Interviewer: The target is a bacterial Lrp/AsnC family transcriptional regulator.

Target sequence: MVSALVLLKIARGKINEVGQQLAELKGVTEVYSVSGRYDLVAVIRVKDNESLADLVTGQMLHVDGILDSETLIAFRVFSEHDLASMFSIGLE

Starting minibinder sequence: SNEEREMYREAFRYLAGLSPGERQIFIRAFQAELRGEDASAYLREVLDFLARQGGGPEHFQFFLAVWQLPPELLREFIRRLQ

Folding the sequences together gives this model.
Amino acid sequence: MVSALVLLKIARGKINEVGQQLAELKGVTEVYSVSGRYDLVAVIRVKDNESLADLVTGQMLHVDGILDSETLIAFRVFSEHDLASMFSIGLE
Amino acid sequence: SNEEREMYREAFRYLAGLSPGERQIFIRAFQAELRGEDASAYLREVLDFLARQGGGPEHFQFFLAVWQLPPELLREFIRRLQ
């Protein structure tokens, strides 16, 4: 399972329309209207990185009204040793 | 791997540097995720807070990285913030 956030700037007057369209896409679990630097944040949960790319590039980018986007992908932890060493040495 | 560890250190420093009230915004979302509960209200509050801070996407990345930790590590991360 892969989780991502897509940070979006939306054309004036289109935030509700775009938000509704994005929320209908399979793999988009929530869409939040926010204030400040961005207009919408989409939460994505899909099975793998290929499905993520297909959703973002194949479906989301086709939605009219998106001025700018940035996709943030959760880092995958590769081993139990890496996880354990993170808490034994690196976190304070 | 070293870049991942440094990112988690930076995420911890960021969250630990927030006021107690601001940290609780994040901790409630993490606790809901850990318990498998509906975190929607807490998640909305976190994302709105991050959007208003003006610090750029790296703070969203910090939240996302911690939010997706395996339960054992998420529990330990929360414990250390408190």
């Amino acid at each position: 399972m892969v989780s991502a956030l897509v940070l979006l700037k939306i054309a004036r007057g289109k935030i509700n329309e775009v938000g509704q369209q994005l929320a209908e896409l399979k793999g988009v679990t929530e869409v939040y209207s926010v204030s400040g630097r961005y207009d919408l944040v989409a939460v994505i949960r899909v099975k793998d990185n290929e499905s993520l790319a297909d959703l973002v590039t194949g479906q989301m980018l086709h939605v009219d009204g998106i001025l700018d986007s940035e996709t943030l992908i959760a880092f995958r932890v590769f081993s139990e040793h890496d996880l354990a060493s993170m808490f034994s040495i690196g976190l304070e | 791997s070293n870049e991942e560890r440094e990112m988690y250190r930076e995420a911890f420093r960021y969250l630990a540097g927030l006021s107690p009230g601001e940290r609780q915004i994040f901790i409630r979302a993490f606790q809901a995720e850990l318990r498998g509960e509906d975190a929607s209200a807490y998640l909305r509050e976190v994302l709105d807070f991050l959007a208003r801070q003006g610090g750029g996407p790296e703070h969203f990345q910090f939240f996302l990285a911690v939010w997706q930790l395996p339960p054992e590590l998420l529990r330990e991360f929360i414990r250390r913030l408190q």

Designer: Every structure and outcome here is a computed prediction, with no lab measurement behind it.

Interviewer: Might the binder's L73E variant be expected to bind more poorly than the starting design, our reference?

Designer: Yes, far poorer binding is expected, so the reference stays. Leu73, in the binder's fifth helix, rests against the target's Leu83 and Phe87. With glutamate there, the binder cannot be placed reliably on the target. The likely problem is a charge pushed against a hydrophobic patch, with nothing to repay its loss of water.

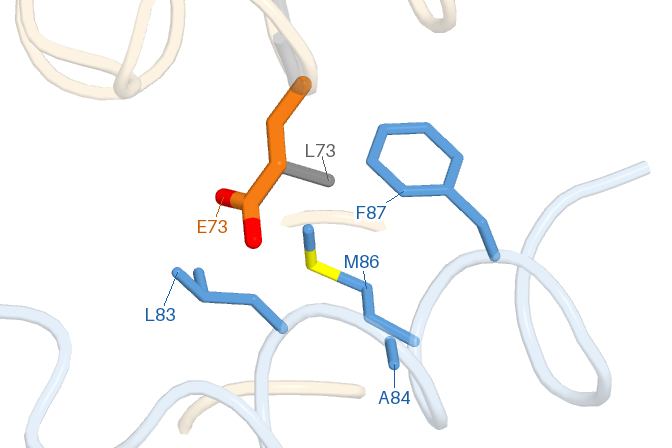
L73E laid onto the earlier design's pose, with the old side chain in gray, the new one in orange and target residues, including Leu83 and Phe87, in blue. Each close-up shows one of several predicted models, with close polar atoms joined by dashes; the discussion ignores those that don't recur across predictions.

Interviewer: What would you anticipate from Q68T?

Designer: An improvement in predicted binding, and this variant becomes the reference. Gln68, in the binder's fourth helix, hydrogen-bonds to the target's Ser3 and touches its Ala74. Threonine keeps only the Ala74 contact. Elsewhere, binder Arg52 gains a backbone hydrogen bond with target Ser35, while binder Trp67 leaves target Arg45. Perhaps the shorter side chain lets the binder settle better overall.

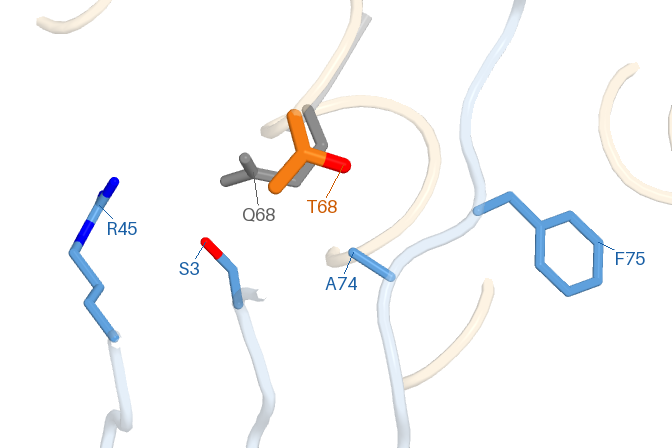
Q68T with the target's Ser3, Arg45, Ala74 and Phe75.

Interviewer: Judge the F60I variant: does binding drop?

Designer: Yes, predicted binding drops sharply, and Phe60 stays. From the binder's fourth helix, its ring nestles among the target's Leu7, Tyr38 and Leu72. Isoleucine gives no trustworthy bound arrangement. It is also hydrophobic, but being smaller and branched near the backbone, it probably cannot fill the space as a flat ring does.

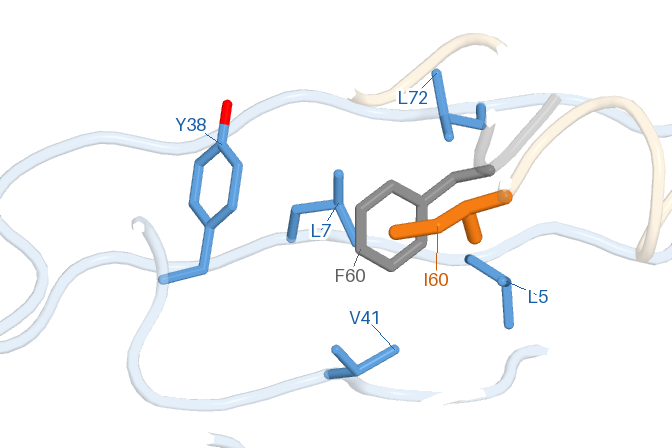
F60I among the target's Leu5, Leu7, Tyr38, Val41 and Leu72.

Interviewer: What's F60W likely to do to binding?

Designer: It is predicted to diminish it greatly, so the reference is unchanged. Tryptophan keeps phenylalanine's three partners and also reaches target Val41, but binder Arg52 loses its hold on target Ser35. The larger ring may shift the binder in its seat. Together with isoleucine, this suggests a site that suits phenylalanine's particular size and shape.

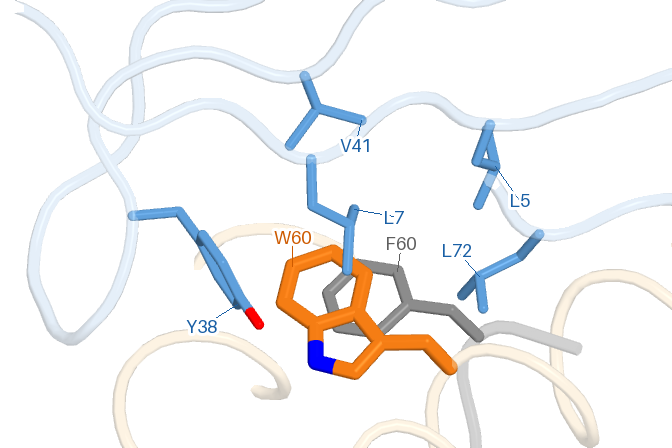
F60W among the target's Leu5, Leu7, Tyr38, Val41 and Leu72.

Interviewer: Would the D48R variant outcompete the reference for the target?

Designer: Plausibly not; they are predicted to be evenly matched, and the edit is left out. Asp48, in the binder's third helix, hydrogen-bonds to the backbone of target Ser35. Arginine leans on target Val34 instead, and binder Arg52 also lets go of Ser35. Either the new packing compensates, or those bonds contribute little.

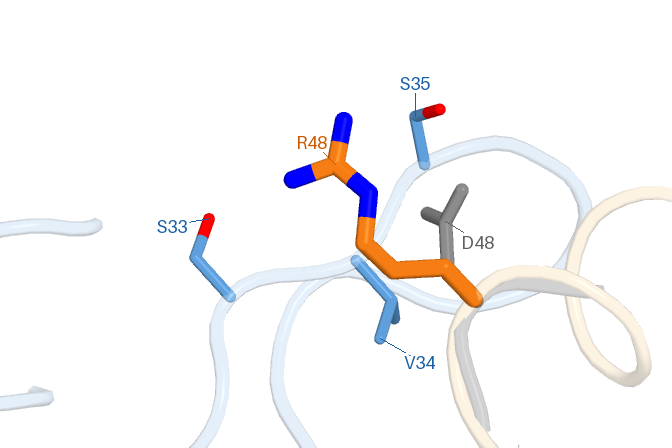
D48R beside the target's Ser33, Val34 and Ser35.

Interviewer: I'm thinking about A51L. Is it worth it?

Designer: Probably not; binding is predicted to fall steeply, so alanine stays. Ala51, in the binder's third helix, touches target Val34 and makes a backbone-to-backbone hydrogen bond with target Arg37. No dependable complex emerges with leucine. Its forked side chain may be hard to accommodate where the two backbones come so close.

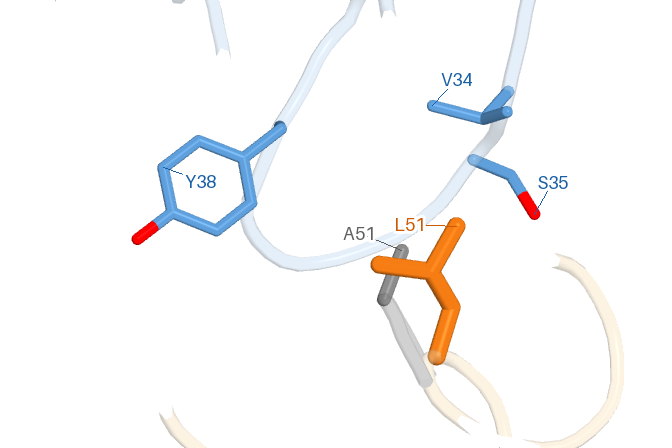
A51L beside the target's Val34, Ser35 and Tyr38.

Interviewer: Might L64F be expected to weaken binding?

Designer: Yes, poorer binding is expected, and leucine is retained. Leu64, in the binder's fourth helix, lies across the target's Leu5, Leu72, Ile73 and Ala74. Phenylalanine picks up the target's Ser3 and Ala4 but loses its Leu72. Binder Phe60 loses Leu72 too, and binder Gln61 gives up its hydrogen bond to Ile73. The extra bulk seems to disturb its neighbors along the helix.

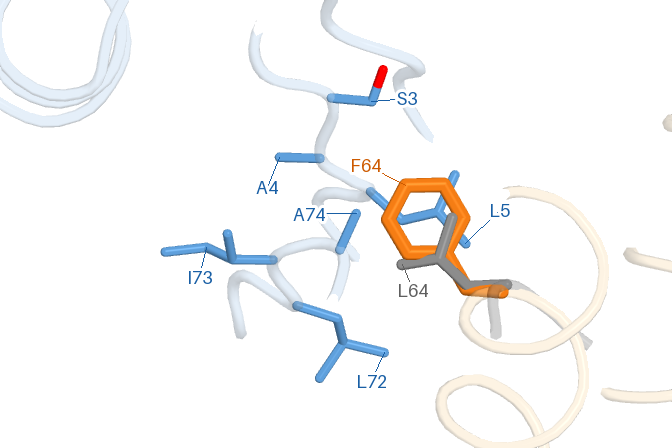
L64F with the target's Ser3, Ala4, Leu5, Leu72, Ile73 and Ala74.

Interviewer: If the binder carried R9E, what would you anticipate?

Designer: Essentially no change in predicted binding, so the reference stands. Arg9, in the binder's first helix, only grazes the target's Ser85 and Ile89, and glutamate finds no lasting partner. Some contacts shift elsewhere, but this position appears peripheral enough to tolerate a charge reversal.

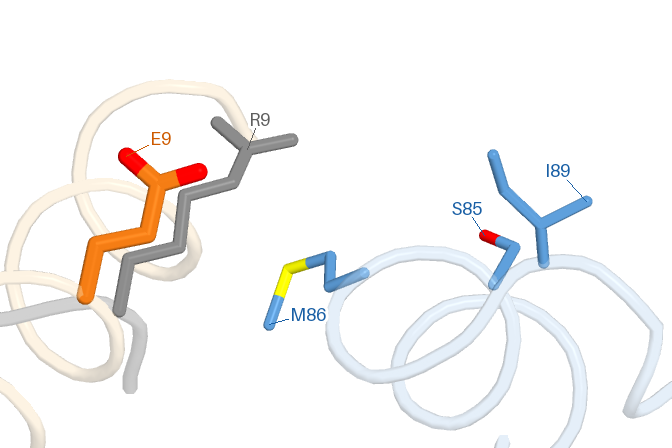
R9E near the target's Ser85, Met86 and Ile89.

Interviewer: Judge Y8M: does binding to the target drop?

Designer: No, it holds steady in the prediction, and the edit is not carried forward. Tyr8, in the binder's first helix, contacts the target's Val77 and Met86. Methionine keeps Met86 and trades Val77 for target Phe78. A flexible hydrophobic chain apparently serves about as well as the ring.

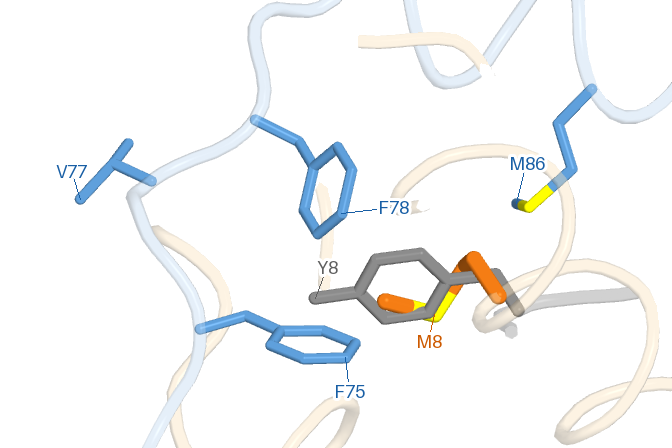
Y8M with the target's Phe75, Val77, Phe78 and Met86.

Interviewer: What's Q61V likely to do?

Designer: It is expected to diminish binding, so glutamine stays. Gln61, in the binder's fourth helix, hydrogen-bonds to the backbone of Ile73 in a target strand. Valine touches target Leu72, but its side chain cannot make that bond. The backbone bond between binder Arg52 and target Ser35 also goes, and new contacts with target Arg45 do not seem to make up the loss.

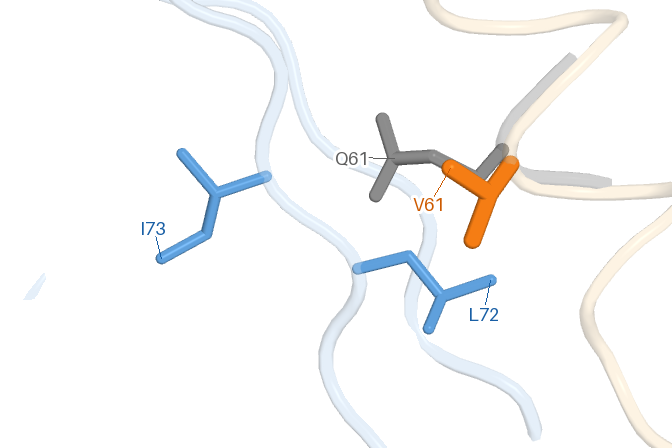
Q61V beside the target's Leu72 and Ile73.

Interviewer: Would the G56E variant outcompete the reference?

Designer: Yes, it is predicted to, and it becomes the reference, carrying Q68T along. Gly56, in the loop before the binder's fourth helix, hardly reaches target Arg37. Glutamate forms a salt bridge with it, and the backbone of binder Gly55 gains a hydrogen bond to target Tyr38. Pairing opposite charges is the likeliest source of the gain.

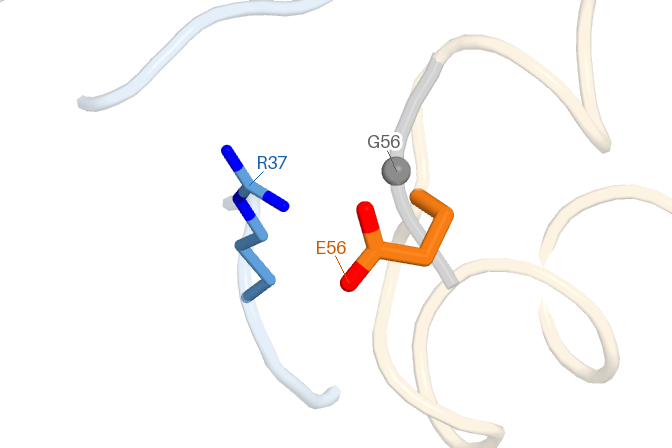
G56E with the target's Arg37.

Interviewer: How about A51M? Is that worth making?

Designer: Not for binding; no change is expected, and alanine remains. Methionine keeps alanine's contact with target Val34 and adds the target's Ser35 and Tyr38, but the backbone bond to target Arg37 is lost, as are nearby hydrogen bonds to that loop. Size alone cannot explain the leucine result, then. Unbranched methionine may bend into space that leucine cannot use.

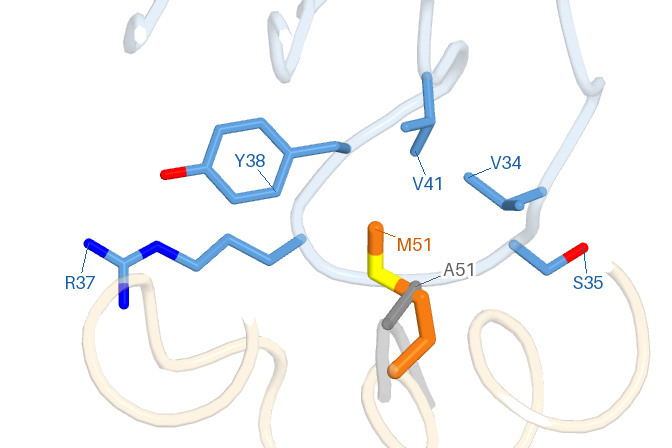
A51M with the target's Val34, Ser35, Arg37 and Tyr38.

Interviewer: Might the R80P variant bind more poorly?

Designer: Yes, weaker binding is expected, and the reference holds. Arg80, in the binder's fifth helix, lies against the target's Phe87 and Leu91 and hydrogen-bonds to the Phe87 backbone. Proline maintains no contact with the target. Losing arginine's reach probably matters, and proline may also fray the end of the helix.

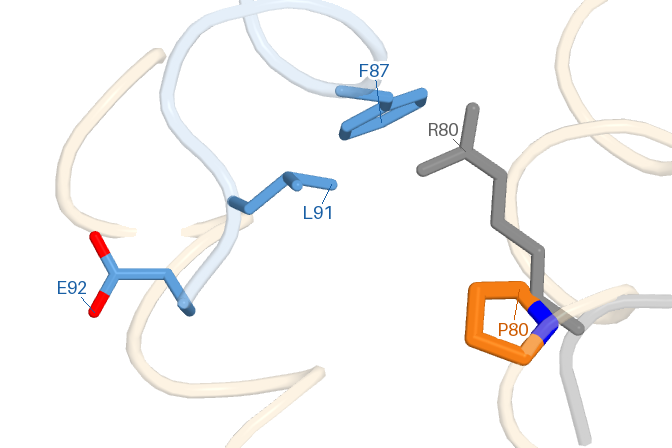
R80P near the target's Phe87, Leu91 and Glu92.

Interviewer: What outcome would you anticipate for E56L?

Designer: A decline in predicted binding, so the binder's loop keeps Glu56. Its salt bridge with target Arg37 gives way to a glancing touch from leucine, and binder Asp48 and Ala51 lose their hydrogen bonds to the same target loop. This supports the idea that glutamate helps through its charge more than its bulk.

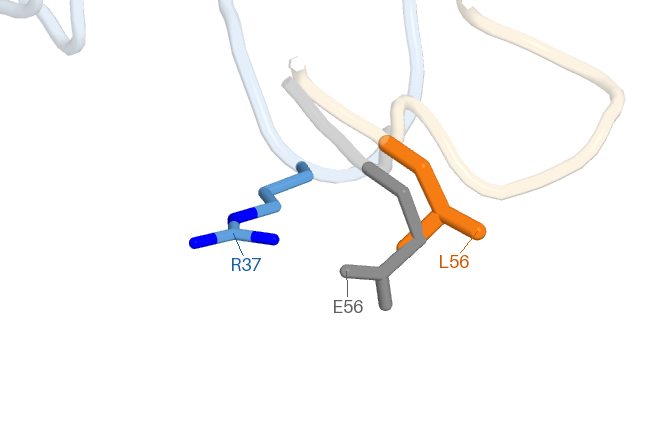
E56L with the target's Arg37.

Interviewer: Judge the L47M variant: does binding fall?

Designer: No, modelled binding holds steady, and leucine stays. Leu47, in the binder's third helix, sits against the target's Tyr32 and Val41. Methionine keeps both and adds target Leu5, while binder backbone bonds to target Arg37 are lost. Either hydrophobic side chain seems able to cover this patch.

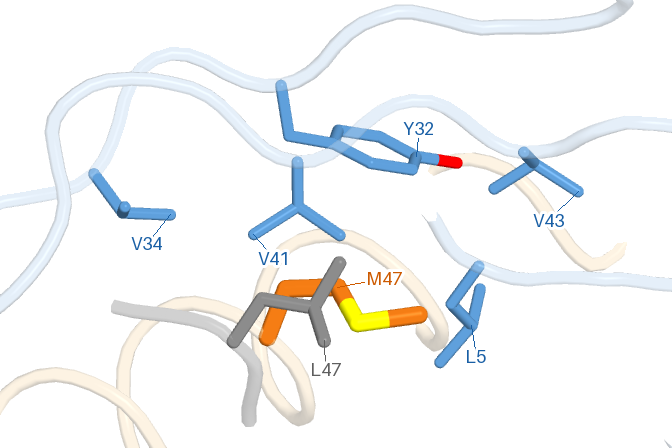
L47M among the target's Leu5, Tyr32, Val34, Val41 and Val43.

Interviewer: What's L43R likely to do to binding?

Designer: It is predicted to enhance it, and the edit joins the reference. Leu43, in the binder's third helix, simply rests on target Tyr32. Arginine preserves that packing, hydrogen-bonds to Tyr32 and forms a salt bridge with target Glu30. The backbone of binder Ser40 also bonds to Tyr32. Arginine's hydrocarbon stem plausibly does leucine's job while its charged tip adds polar partners.

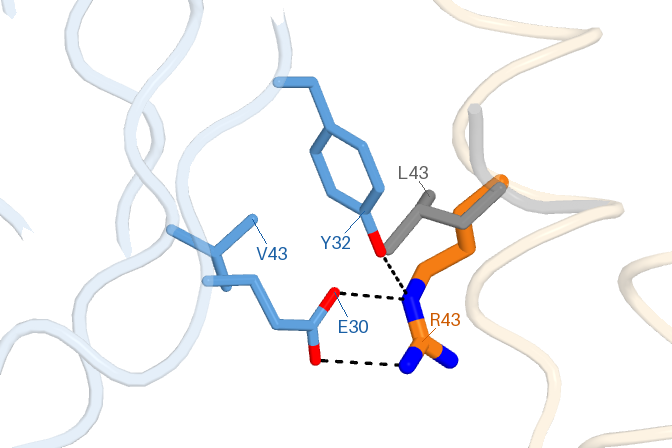
L43R with the target's Glu30, Tyr32 and Val43.

Interviewer: Would the F12R variant outcompete this reference?

Designer: Plausibly not; their predicted binding is about equal, so phenylalanine stays. Phe12, in the binder's first helix, touches target Leu91. Arginine touches target Phe87 instead, while binder Glu76 loses its contact there. It looks like an even exchange at a tolerant position.

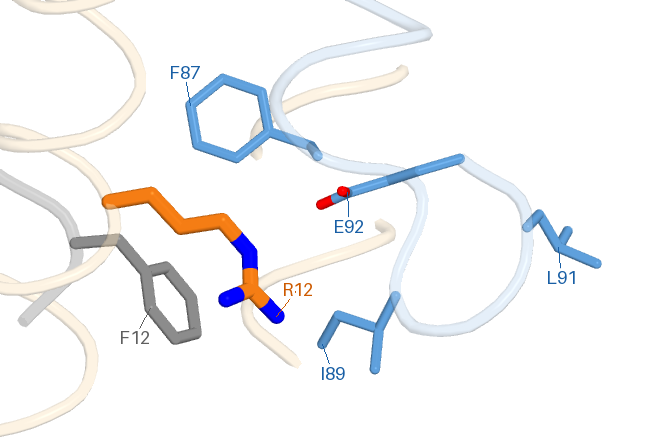
F12R near the target's Phe87, Ile89, Leu91 and Glu92.

Interviewer: Which design ranks best overall?

Designer: The one combining Q68T, G56E and L43R. It is predicted to bind far better than the start, with a confidently modelled interface.

Its sequence is: SNEEREMYREAFRYLAGLSPGERQIFIRAFQAELRGEDASAYRREVLDFLARQGGEPEHFQFFLAVWTLPPELLREFIRRLQ

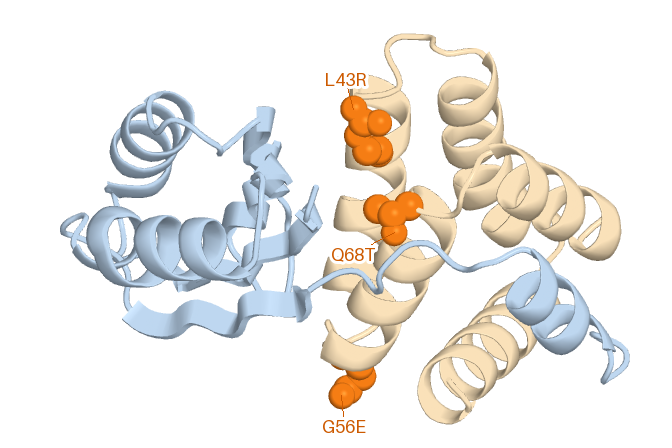
The whole final complex, with the target in pale blue, the binder in pale orange and the side chains that differ from the start as orange spheres.

Interviewer: What does this target want from a binder?

Designer: The predictions favor well-fitted hydrophobic contacts bordered by matching charges. The binder's Phe60 and Leu64 cover the target's strands around Leu5, Leu7 and Leu72, and its Leu73 meets the target's helix at Leu83 and Phe87. Around these, binder Arg43 pairs with target Glu30 and Tyr32, and binder Glu56 with target Arg37. The binder also fares better with glutamine at 61 to bond to the target's backbone, compact threonine at 68, and arginine at 80 to reach the target's Phe87 and Leu91.

Binder positions 8, 9, 12, 47 and 48 tolerate the replacements considered, without a predicted gain, and 51 accepts alanine or methionine. The predictions argue against a negative charge at 73, a smaller or larger side chain at 60, an aromatic ring at 64, leucine at 51 or 56, valine at 61 and proline at 80. Touching more of the target is not enough: they favor side chains whose shape and charge match the surface they meet.